The starting design was a 70-residue minibinder against the 50S ribosomal protein L17 from Armatimonas, whose sequence here may cover just one domain.

Target: MRHRIGGRQFGLASDARIALLKGLLRSMIIYKKIETTEARAKEIQPMVEKLVTRAKDDSVHSRRIARAAIGGKSASDEDIVKELFTVIAPNFKDRPGGYTRMAHKSVRRGDGAPVVVLEFVND

Starting design: DERAFELFAFFIMRMPKEEAEEAEGLLERYFSPEAGDGEKERAWDEFKALVRRYLARVNRETGLPPDNNQ

Structure prediction before any mutation:
Amino acid sequence: MRHRIGGRQFGLASDARIALLKGLLRSMIIYKKIETTEARAKEIQPMVEKLVTRAKDDSVHSRRIARAAIGGKSASDEDIVKELFTVIAPNFKDRPGGYTRMAHKSVRRGDGAPVVVLEFVND
Amino acid sequence: DERAFELFAFFIMRMPKEEAEEAEGLLERYFSPEAGDGEKERAWDEFKALVRRYLARVNRETGLPPDNNQ
């Protein structure tokens, strides 16, 4: 049954991590900054920057890829894609990369994990 | 197959340029109208192997836990 039951997935822990990262991507686009652990910020920073670079080429294909990458199928998810393509990416039209910065904020009390703010740079 | 497309797109955005380009090629093979079930499964297996190699490298560098381990 494994082959017939095996939908497209990598295992429970990987699936949970994928969902977490998709949530952080959506939050980054909505709020223009996020507060998370340094490890998670390092994982998503290149993804955010690739999304912005790709969104500079506003096409049906680019939007399909971005929509799938950030997840969700609700009407609010289309607003997030629209924000990326019509607000965020045009702000960086003349910048080849380096759209975000990461600044240390604190150490999380429970487990001591370093917490950072990841945010879009100005201009 | 919506789930497969979502996973391809996610890792294309996550992986460095060279692996992302390999994954884009696998996406095109998977969704090719000429792909039979065998070719789709092979493309999927190759994509899984690519992602696993990438995650293993990242885990060595960052100490993130392996997939099905505590």
């Amino acid at each position: 049954m494994r082959h017939r039951i095996g939908g497209r997935q990598f295992g429970l822990a990987s699936d949970a991590r994928i969902a977490l990262l998709k949530g952080l991507l959506r939050s980054m686009i909505i709020y223009k900054k996020i507060e998370t652990t340094e490890a998670r910020a390092k994982e998503i920073q290149p993804m955010v920057e690739k999304l912005v670079t790709r969104a500079k080429d506003d096409s049906v294909h680019s939007r399909r890829i971005a929509r799938a990458a950030i997840g969700g199928k609700s009407a609010s998810d289309e607003d997030i894609v629209k924000e990326l393509f019509t607000v965020i990416a045009p702000n960086f039209k003349d910048r080849p990369g380096g759209y975000t910065r990461m600044a240390h904020k604190s150490v999380r009390r429970g487990d001591g994990a370093p917490v950072v703010v990841l945010e879009f740079v100005n201009d | 197959d919506e789930r497969a497309f979502e996973l391809f797109a996610f890792f294309i955005m996550r992986m460095p340029k060279e692996e992302a380009e390999e994954a884009e090629g696998l996406l095109e093979r998977y969704f090719s109208p000429e792909a039979g079930d065998g070719e789709k499964e092979r493309a999927w297996d190759e994509f899984k192997a690519l992602v696993r190699r990438y995650l293993a490298r990242v885990n060595r560098e960052t100490g993130l836990p392996p997939d099905n381990n505590q």

The binder's first helix lay across a largely helical surface. Its F10 packed against target I18, L21, K22 and M47, while its F5, A9 and M13 covered a patch spanning target L51, R54, R64, I65, A68 and A69. The binder's third helix met a target loop at R8 and F10, and its tail reached target S14 and R17.

None of these binders was made or tested; all structures and binding effects are predictions. Each mutant was compared with the template, the best design up to that point. Edits always refer to the binder.

## F47S

F47, in the third helix, packed against target F10. Our model suggested that F47S greatly hindered recognition of the target. The mutant could not be placed with confidence. Serine is small and polar, so it probably removed a hydrophobic partner for the target's ring, and may also have loosened the binder's fold.

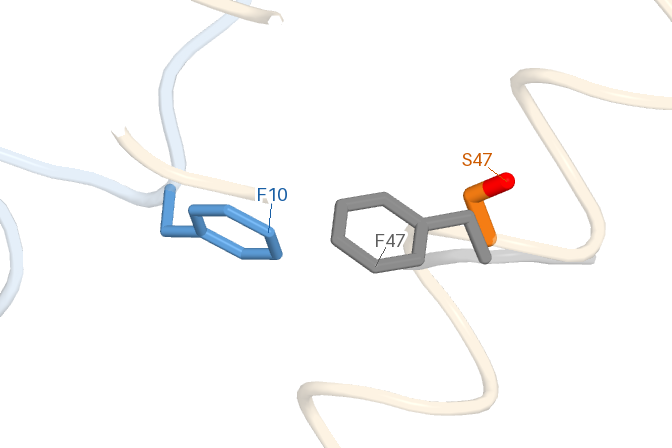
F47S laid onto the template's pose beside target F10, with the old side chain gray, the new one orange and target residues blue. These views use one predicted model apiece and draw its polar contacts as dashes; only those that persist from model to model count as bonds in the text.

## F47L/L64M

This mutant put leucine in place of the same F47 and changed loop residue L64, which only grazed target E43. All told, it was predicted to bind much more weakly. Again no reliable pose emerged. Hydrophobicity without the ring may be insufficient at position 47, although L64M could share the blame.

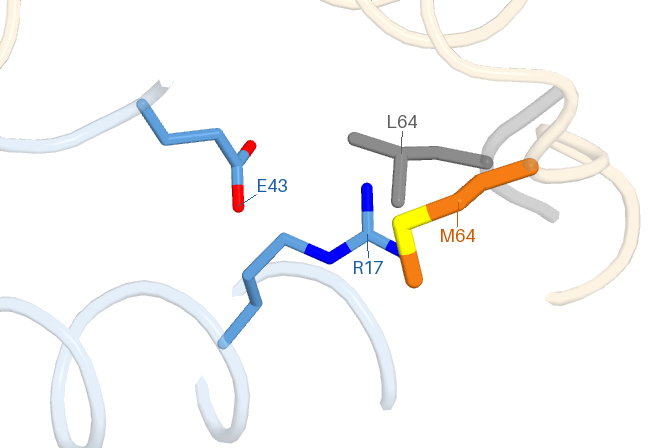
L64M laid onto the template's pose, with target R17 and E43.

## L7F/F10N

In the first helix, L7 touched target R8 and F10, and binder F10 sat among target I18, L21, K22 and M47. Following L7F/F10N, the complex showed severely impaired binding in the model. Its pose was uncertain. A polar asparagine would suit those mostly hydrophobic surroundings poorly, but the two edits were not separated.

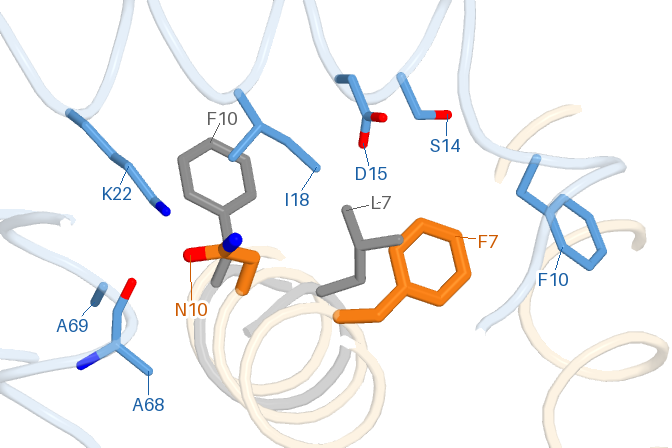
F10N and L7F, with target residues including F10, I18 and K22.

## R14M/W44F

R14, in the first helix, formed a salt bridge with target E43 and packed on target M47, but lay near the like-charged target R17. W44, in the third helix, rested on target R8. Our model suggested that R14M/W44F enhanced recognition, and the mutant became the template.

M14 packed against target L25 and M47, while F44 kept the R8 contact. Binder F10 traded target M47 for L25 and A69, and backbone hydrogen bonding moved from target K50 to R54. Hydrophobic packing and relief from repulsion plausibly outweighed the lost salt bridge, though W44F may have contributed.

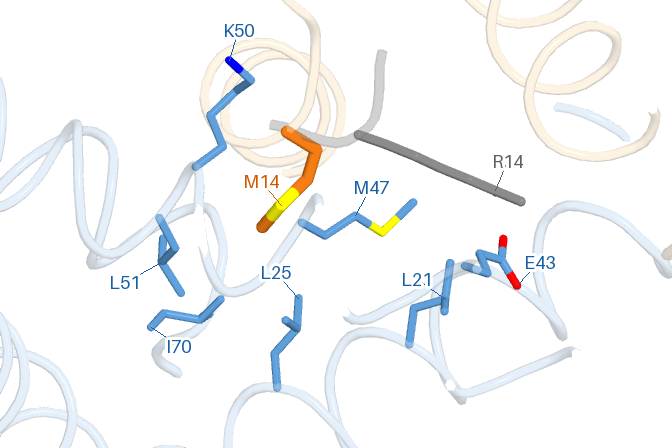
R14M, with target residues including L25, E43 and M47.

## M14I/A20R

M14 touched target L25 and M47, and A20, in the second helix, only brushed target R54. All told, the M14I/A20R variant was predicted to bind more strongly, and both edits were carried forward.

I14 packed on target M47 and L51, and binder F10 lost target L21. R20 lay against target R54 despite their shared charge. The branched isoleucine may have fitted better, or the arginine's long chain may have added useful packing.

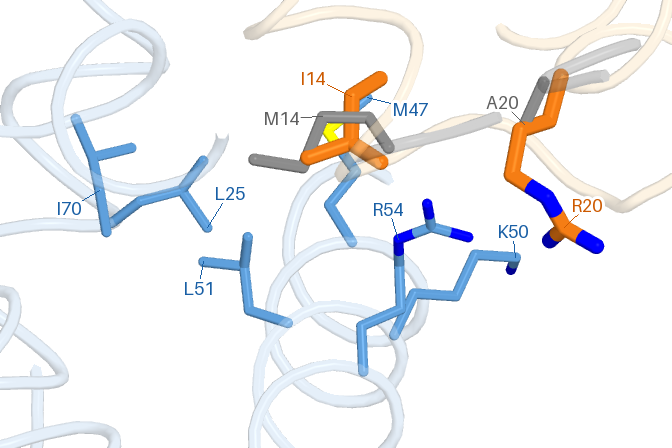
M14I and A20R, with target residues including M47, L51 and R54.

## F5E/M13E

Both positions lie in the first helix. F5 covered target R64, I65 and A68, and M13 contacted target L51, R54, I65, A66 and A69. Following F5E/M13E, modelled binding was sharply impaired.

E5 made a salt bridge with target R64, while E13 remained against target L51, I65 and A69. Holding a charge against those nonpolar side chains probably cost more than the salt bridge returned.

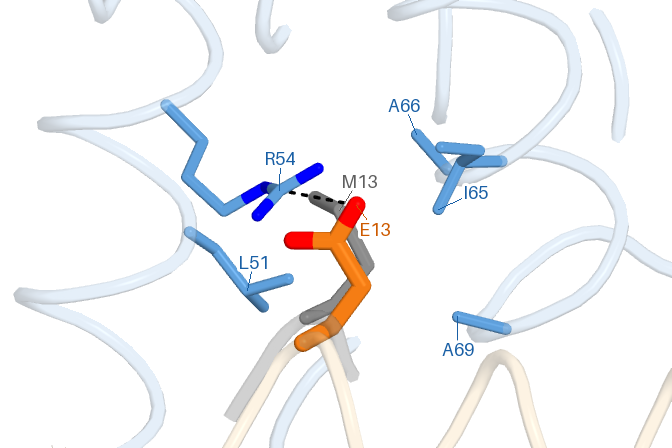
M13E, with target L51, R54, I65, A66 and A69.

## N59Y

N59, in the third helix, hydrogen-bonded to target R17. Our model suggested that N59Y hindered recognition. Y59 hydrogen-bonded to and packed on both target R17 and E43, while binder L55 lost its contact with R17. The ring may have displaced its neighbor, but the contacts do not clearly explain the decline.

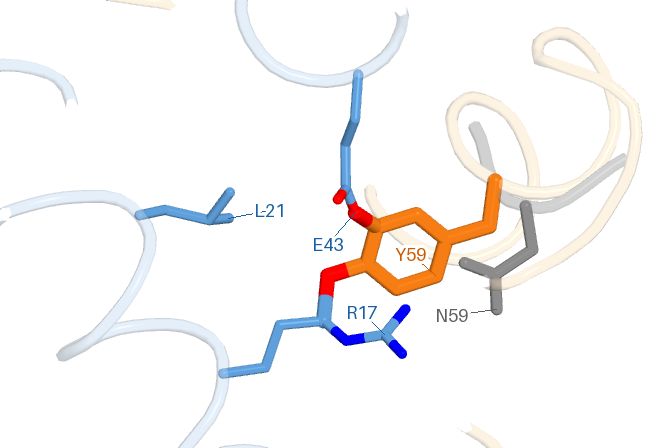
N59Y, with target R17, L21 and E43.

## M15D/N68K

Both loop residues were peripheral: M15 skimmed target K50, and N68 skimmed target A13. All told, the M15D/N68K variant was expected to bind far more weakly.

D15 formed a salt bridge with target R54, and K68 found no stable partner. The pose shifted, separating binder A9, I14 and P16 from target I65, L51 and K50, respectively. The new ion pair may have pulled the first helix out of place.

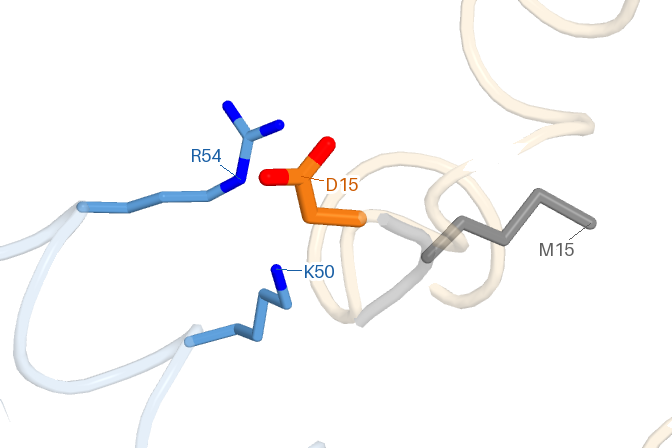
M15D, with target K50 and R54.

## I14W

I14 nestled against target M47 and L51. Following I14W, the complex showed heavily impaired binding in the model. No dependable pose was found. Since methionine and isoleucine had both fitted here, the broad, rigid indole was probably too bulky.

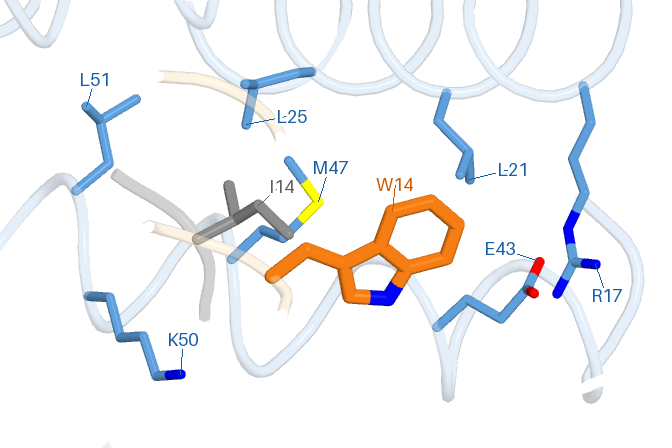
I14W, with target residues including L25, M47 and L51.

## F11I/R52T

F11, in the first helix, packed on target I18, while R52, in the third, had no lasting target contact. Our model suggested that F11I/R52T hindered recognition.

Neither new residue engaged the target. Binder F10 regained target L21, but binder A9 and I14 lost target I65 and L51. Isoleucine may have lacked the reach of phenylalanine, though an effect of R52T cannot be excluded.

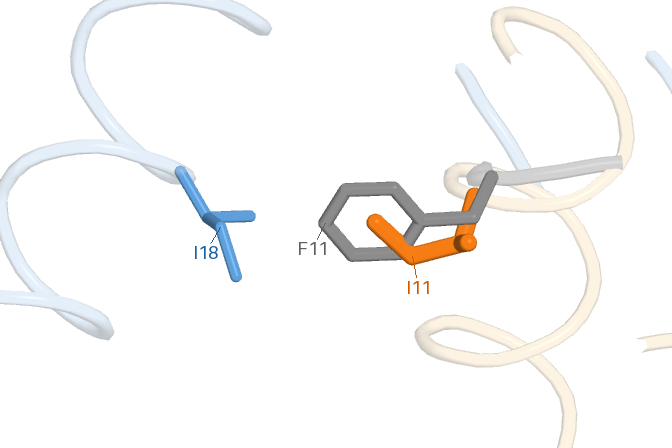
F11I, with target I18.

## E41R

E41, in the third helix, had paired with target R8 in the starting design but had no consistent contact in the template. All told, the E41R variant was predicted to bind more strongly, and it became the template.

R41 made no consistent contact either. Binder D67 gained a hydrogen bond to target S14, and binder F44 left target R8. These changes do not readily explain the gain, which was presumably indirect.

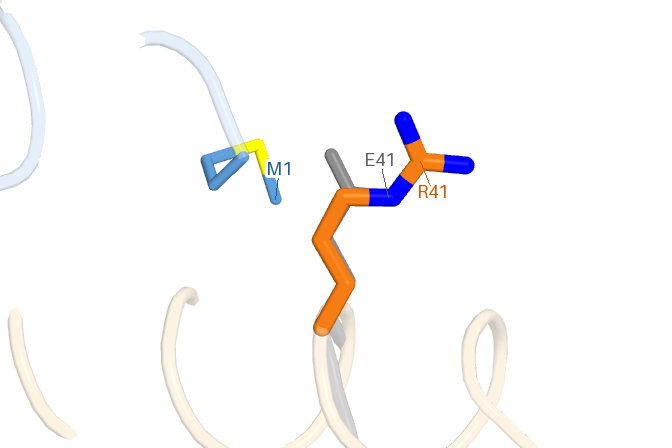
E41R, with target M1.

## F11Y/Q70M

F11 still lay on target I18, and the terminal Q70 made slight contact with target R8. Following F11Y/Q70M, computed binding was strongly impaired.

Y11 kept the I18 contact, and M70 settled on nothing. Binder F10 picked up target L21 but lost I70, and binder I14 lost target L51. The added hydroxyl may have disturbed the helix's seating, but neither edit was tried alone.

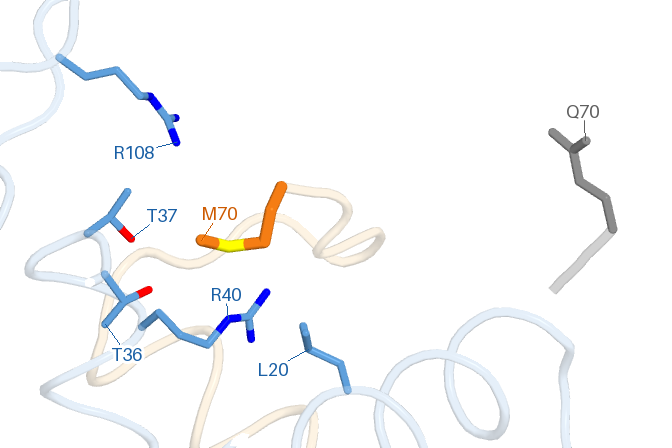
Q70M, with the old binder laid onto the new pose and target residues including T36, T37 and R40.

## F10M/L55M

By now binder F10 was enclosed by target I18, K22, L25, A69 and I70. L55, in the third helix, packed on target R17. Our model suggested that F10M/L55M greatly hindered recognition.

M10 touched target I18, L21, K22 and A69 but not L25 or I70. M55 added target M47, while binder D67 lost its bonds to target S14 and R17. A flexible methionine probably filled the pocket less well than the ring, though L55M may also have mattered.

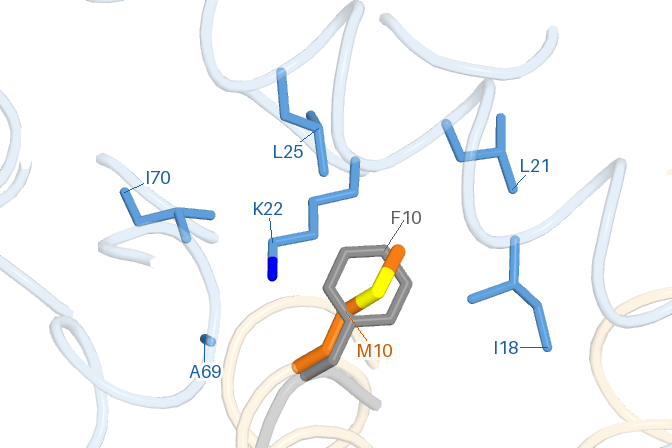
F10M, with target I18, L21, K22, L25, A69 and I70.

## F5V/R52A

F5 covered target R64, I65 and A68, and R52 lightly touched target Q9 and F10. All told, the F5V/R52A variant was predicted to bind about as well as the template, which was retained.

V5 scarcely reached target A68, A52 made no stable contact, and binder E2 gained a salt bridge with target K73. The ring at position 5 seemed dispensable, unless the other changes compensated for it.

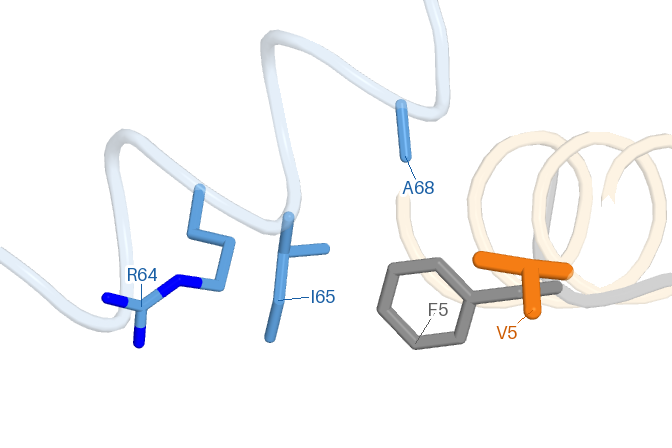
F5V, with target R64, I65 and A68.

## E6Q/L55F

E6, in the first helix, rested on target A68, and L55 on target R17. Following E6Q/L55F, the complex showed improved binding in the model, and both edits were kept.

Q6 retained the A68 contact, while F55 extended across target R17, I18 and L21. The wider hydrophobic coverage is a likely cause, although removing a charge beside the nonpolar A68 could also have helped.

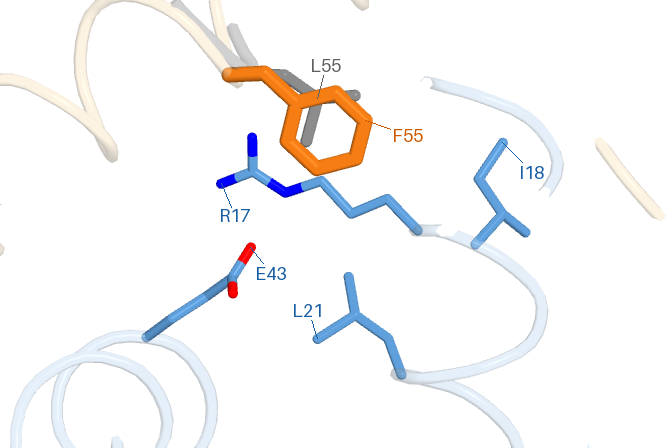
L55F, with target R17, I18, L21 and E43.

## L7H

L7 packed against target F10. Our model suggested that L7H had little effect on recognition, and the template stayed as it was. H7 held the same contact, and binder F44 also came to touch target F10. The imidazole apparently served as well as leucine against that ring.

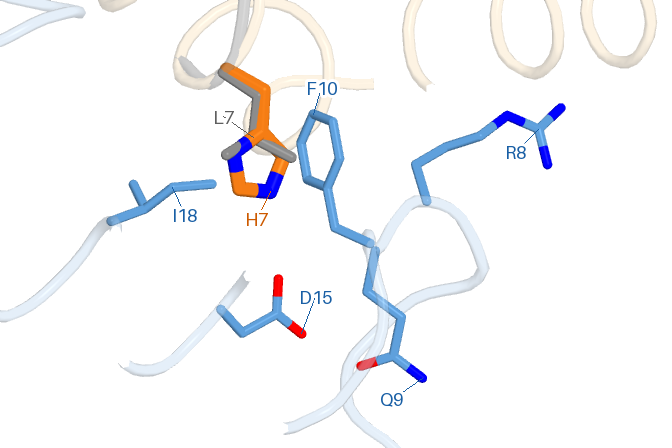
L7H, with target R8, Q9, F10, D15 and I18.

## F10S/M15F

Binder F10 occupied the pocket of target I18, K22, L25, A69 and I70, while M15 just reached target K50. All told, the F10S/M15F variant was expected to bind much more weakly.

S10 hydrogen-bonded to target K22 and the backbone of target A68, and F15 only grazed target K50 and R54. Binder A9 lost target A68 and A69, and binder I14 lost target L51. The hydrogen bonds probably could not make up for an emptied pocket, though the share of M15F is unknown.

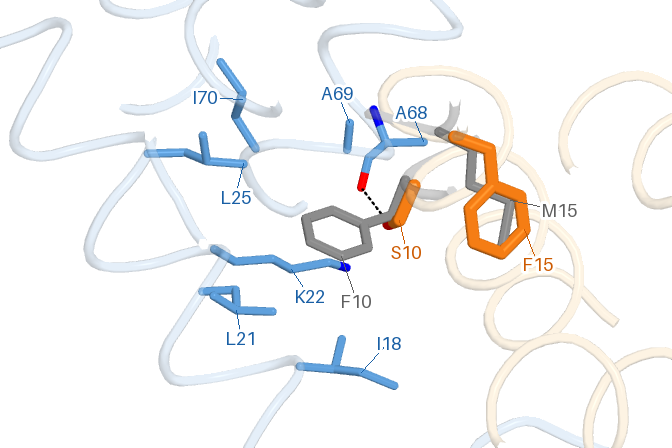
F10S and M15F, with target residues including I18, K22, L25 and A68.

## F55Y

F55 spanned target R17, I18 and L21. Following F55Y, predicted binding was impaired. Y55 retained only the R17 contact. The hydroxyl was the sole difference, and likely kept the ring away from the two aliphatic side chains.

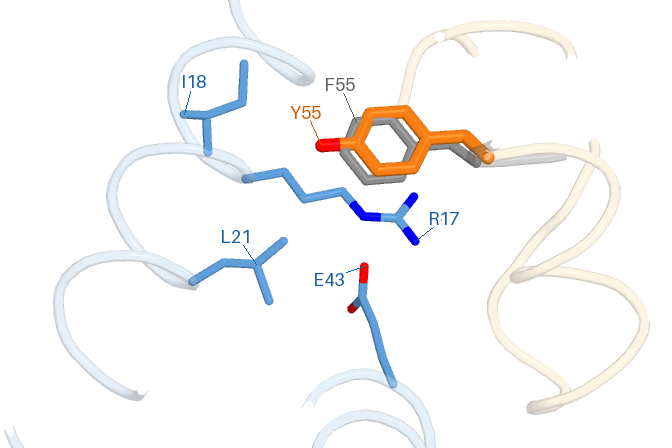
F55Y, with target R17, I18, L21 and E43.

## The resulting design

The best design overall was the E6Q/L55F mutant, which carried E6Q/R14I/A20R/E41R/W44F/L55F relative to the start. It was predicted to bind far better than the starting design, with a confidently modelled interface.

Final design: DERAFQLFAFFIMIMPKEEREEAEGLLERYFSPEAGDGEKRRAFDEFKALVRRYFARVNRETGLPPDNNQ

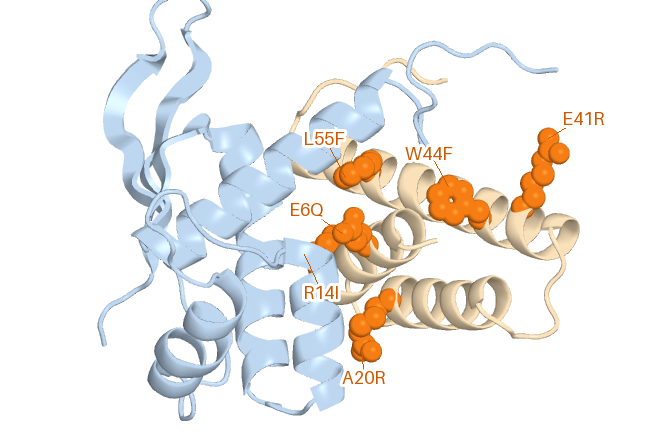
The final complex, with the target pale blue, the binder pale orange and side chains that differ from the start as orange spheres.

## What the target wants

The predictions favored a hydrophobic face on the binder's first helix. At its center, F10 filled the pocket of target I18, K22, L25, A69 and I70; every mutant replacing it fared much worse, though each carried a second edit. Position 14 suited a medium-sized nonpolar residue, best of all isoleucine in the designs tried, against target M47 and L51. Binder A9 and M13 covered target I65 and A69, and binder F11 lay on target I18.

In the third helix, the predictions favored phenylalanine at 47, facing target F10, and at 55, across target R17, I18 and L21. They also preferred asparagine to tyrosine at 59, and arginine to glutamate at 41 for unclear reasons. Positions 5, 7 and 52 tolerated some change.

They argued against small or polar residues at 10 and 47, tryptophan at 14, a hydroxyl on the ring at 55, and probably acids at 13 and 15. On this target, new salt bridges and hydrogen bonds did not improve predicted binding when they came at the expense of hydrophobic packing.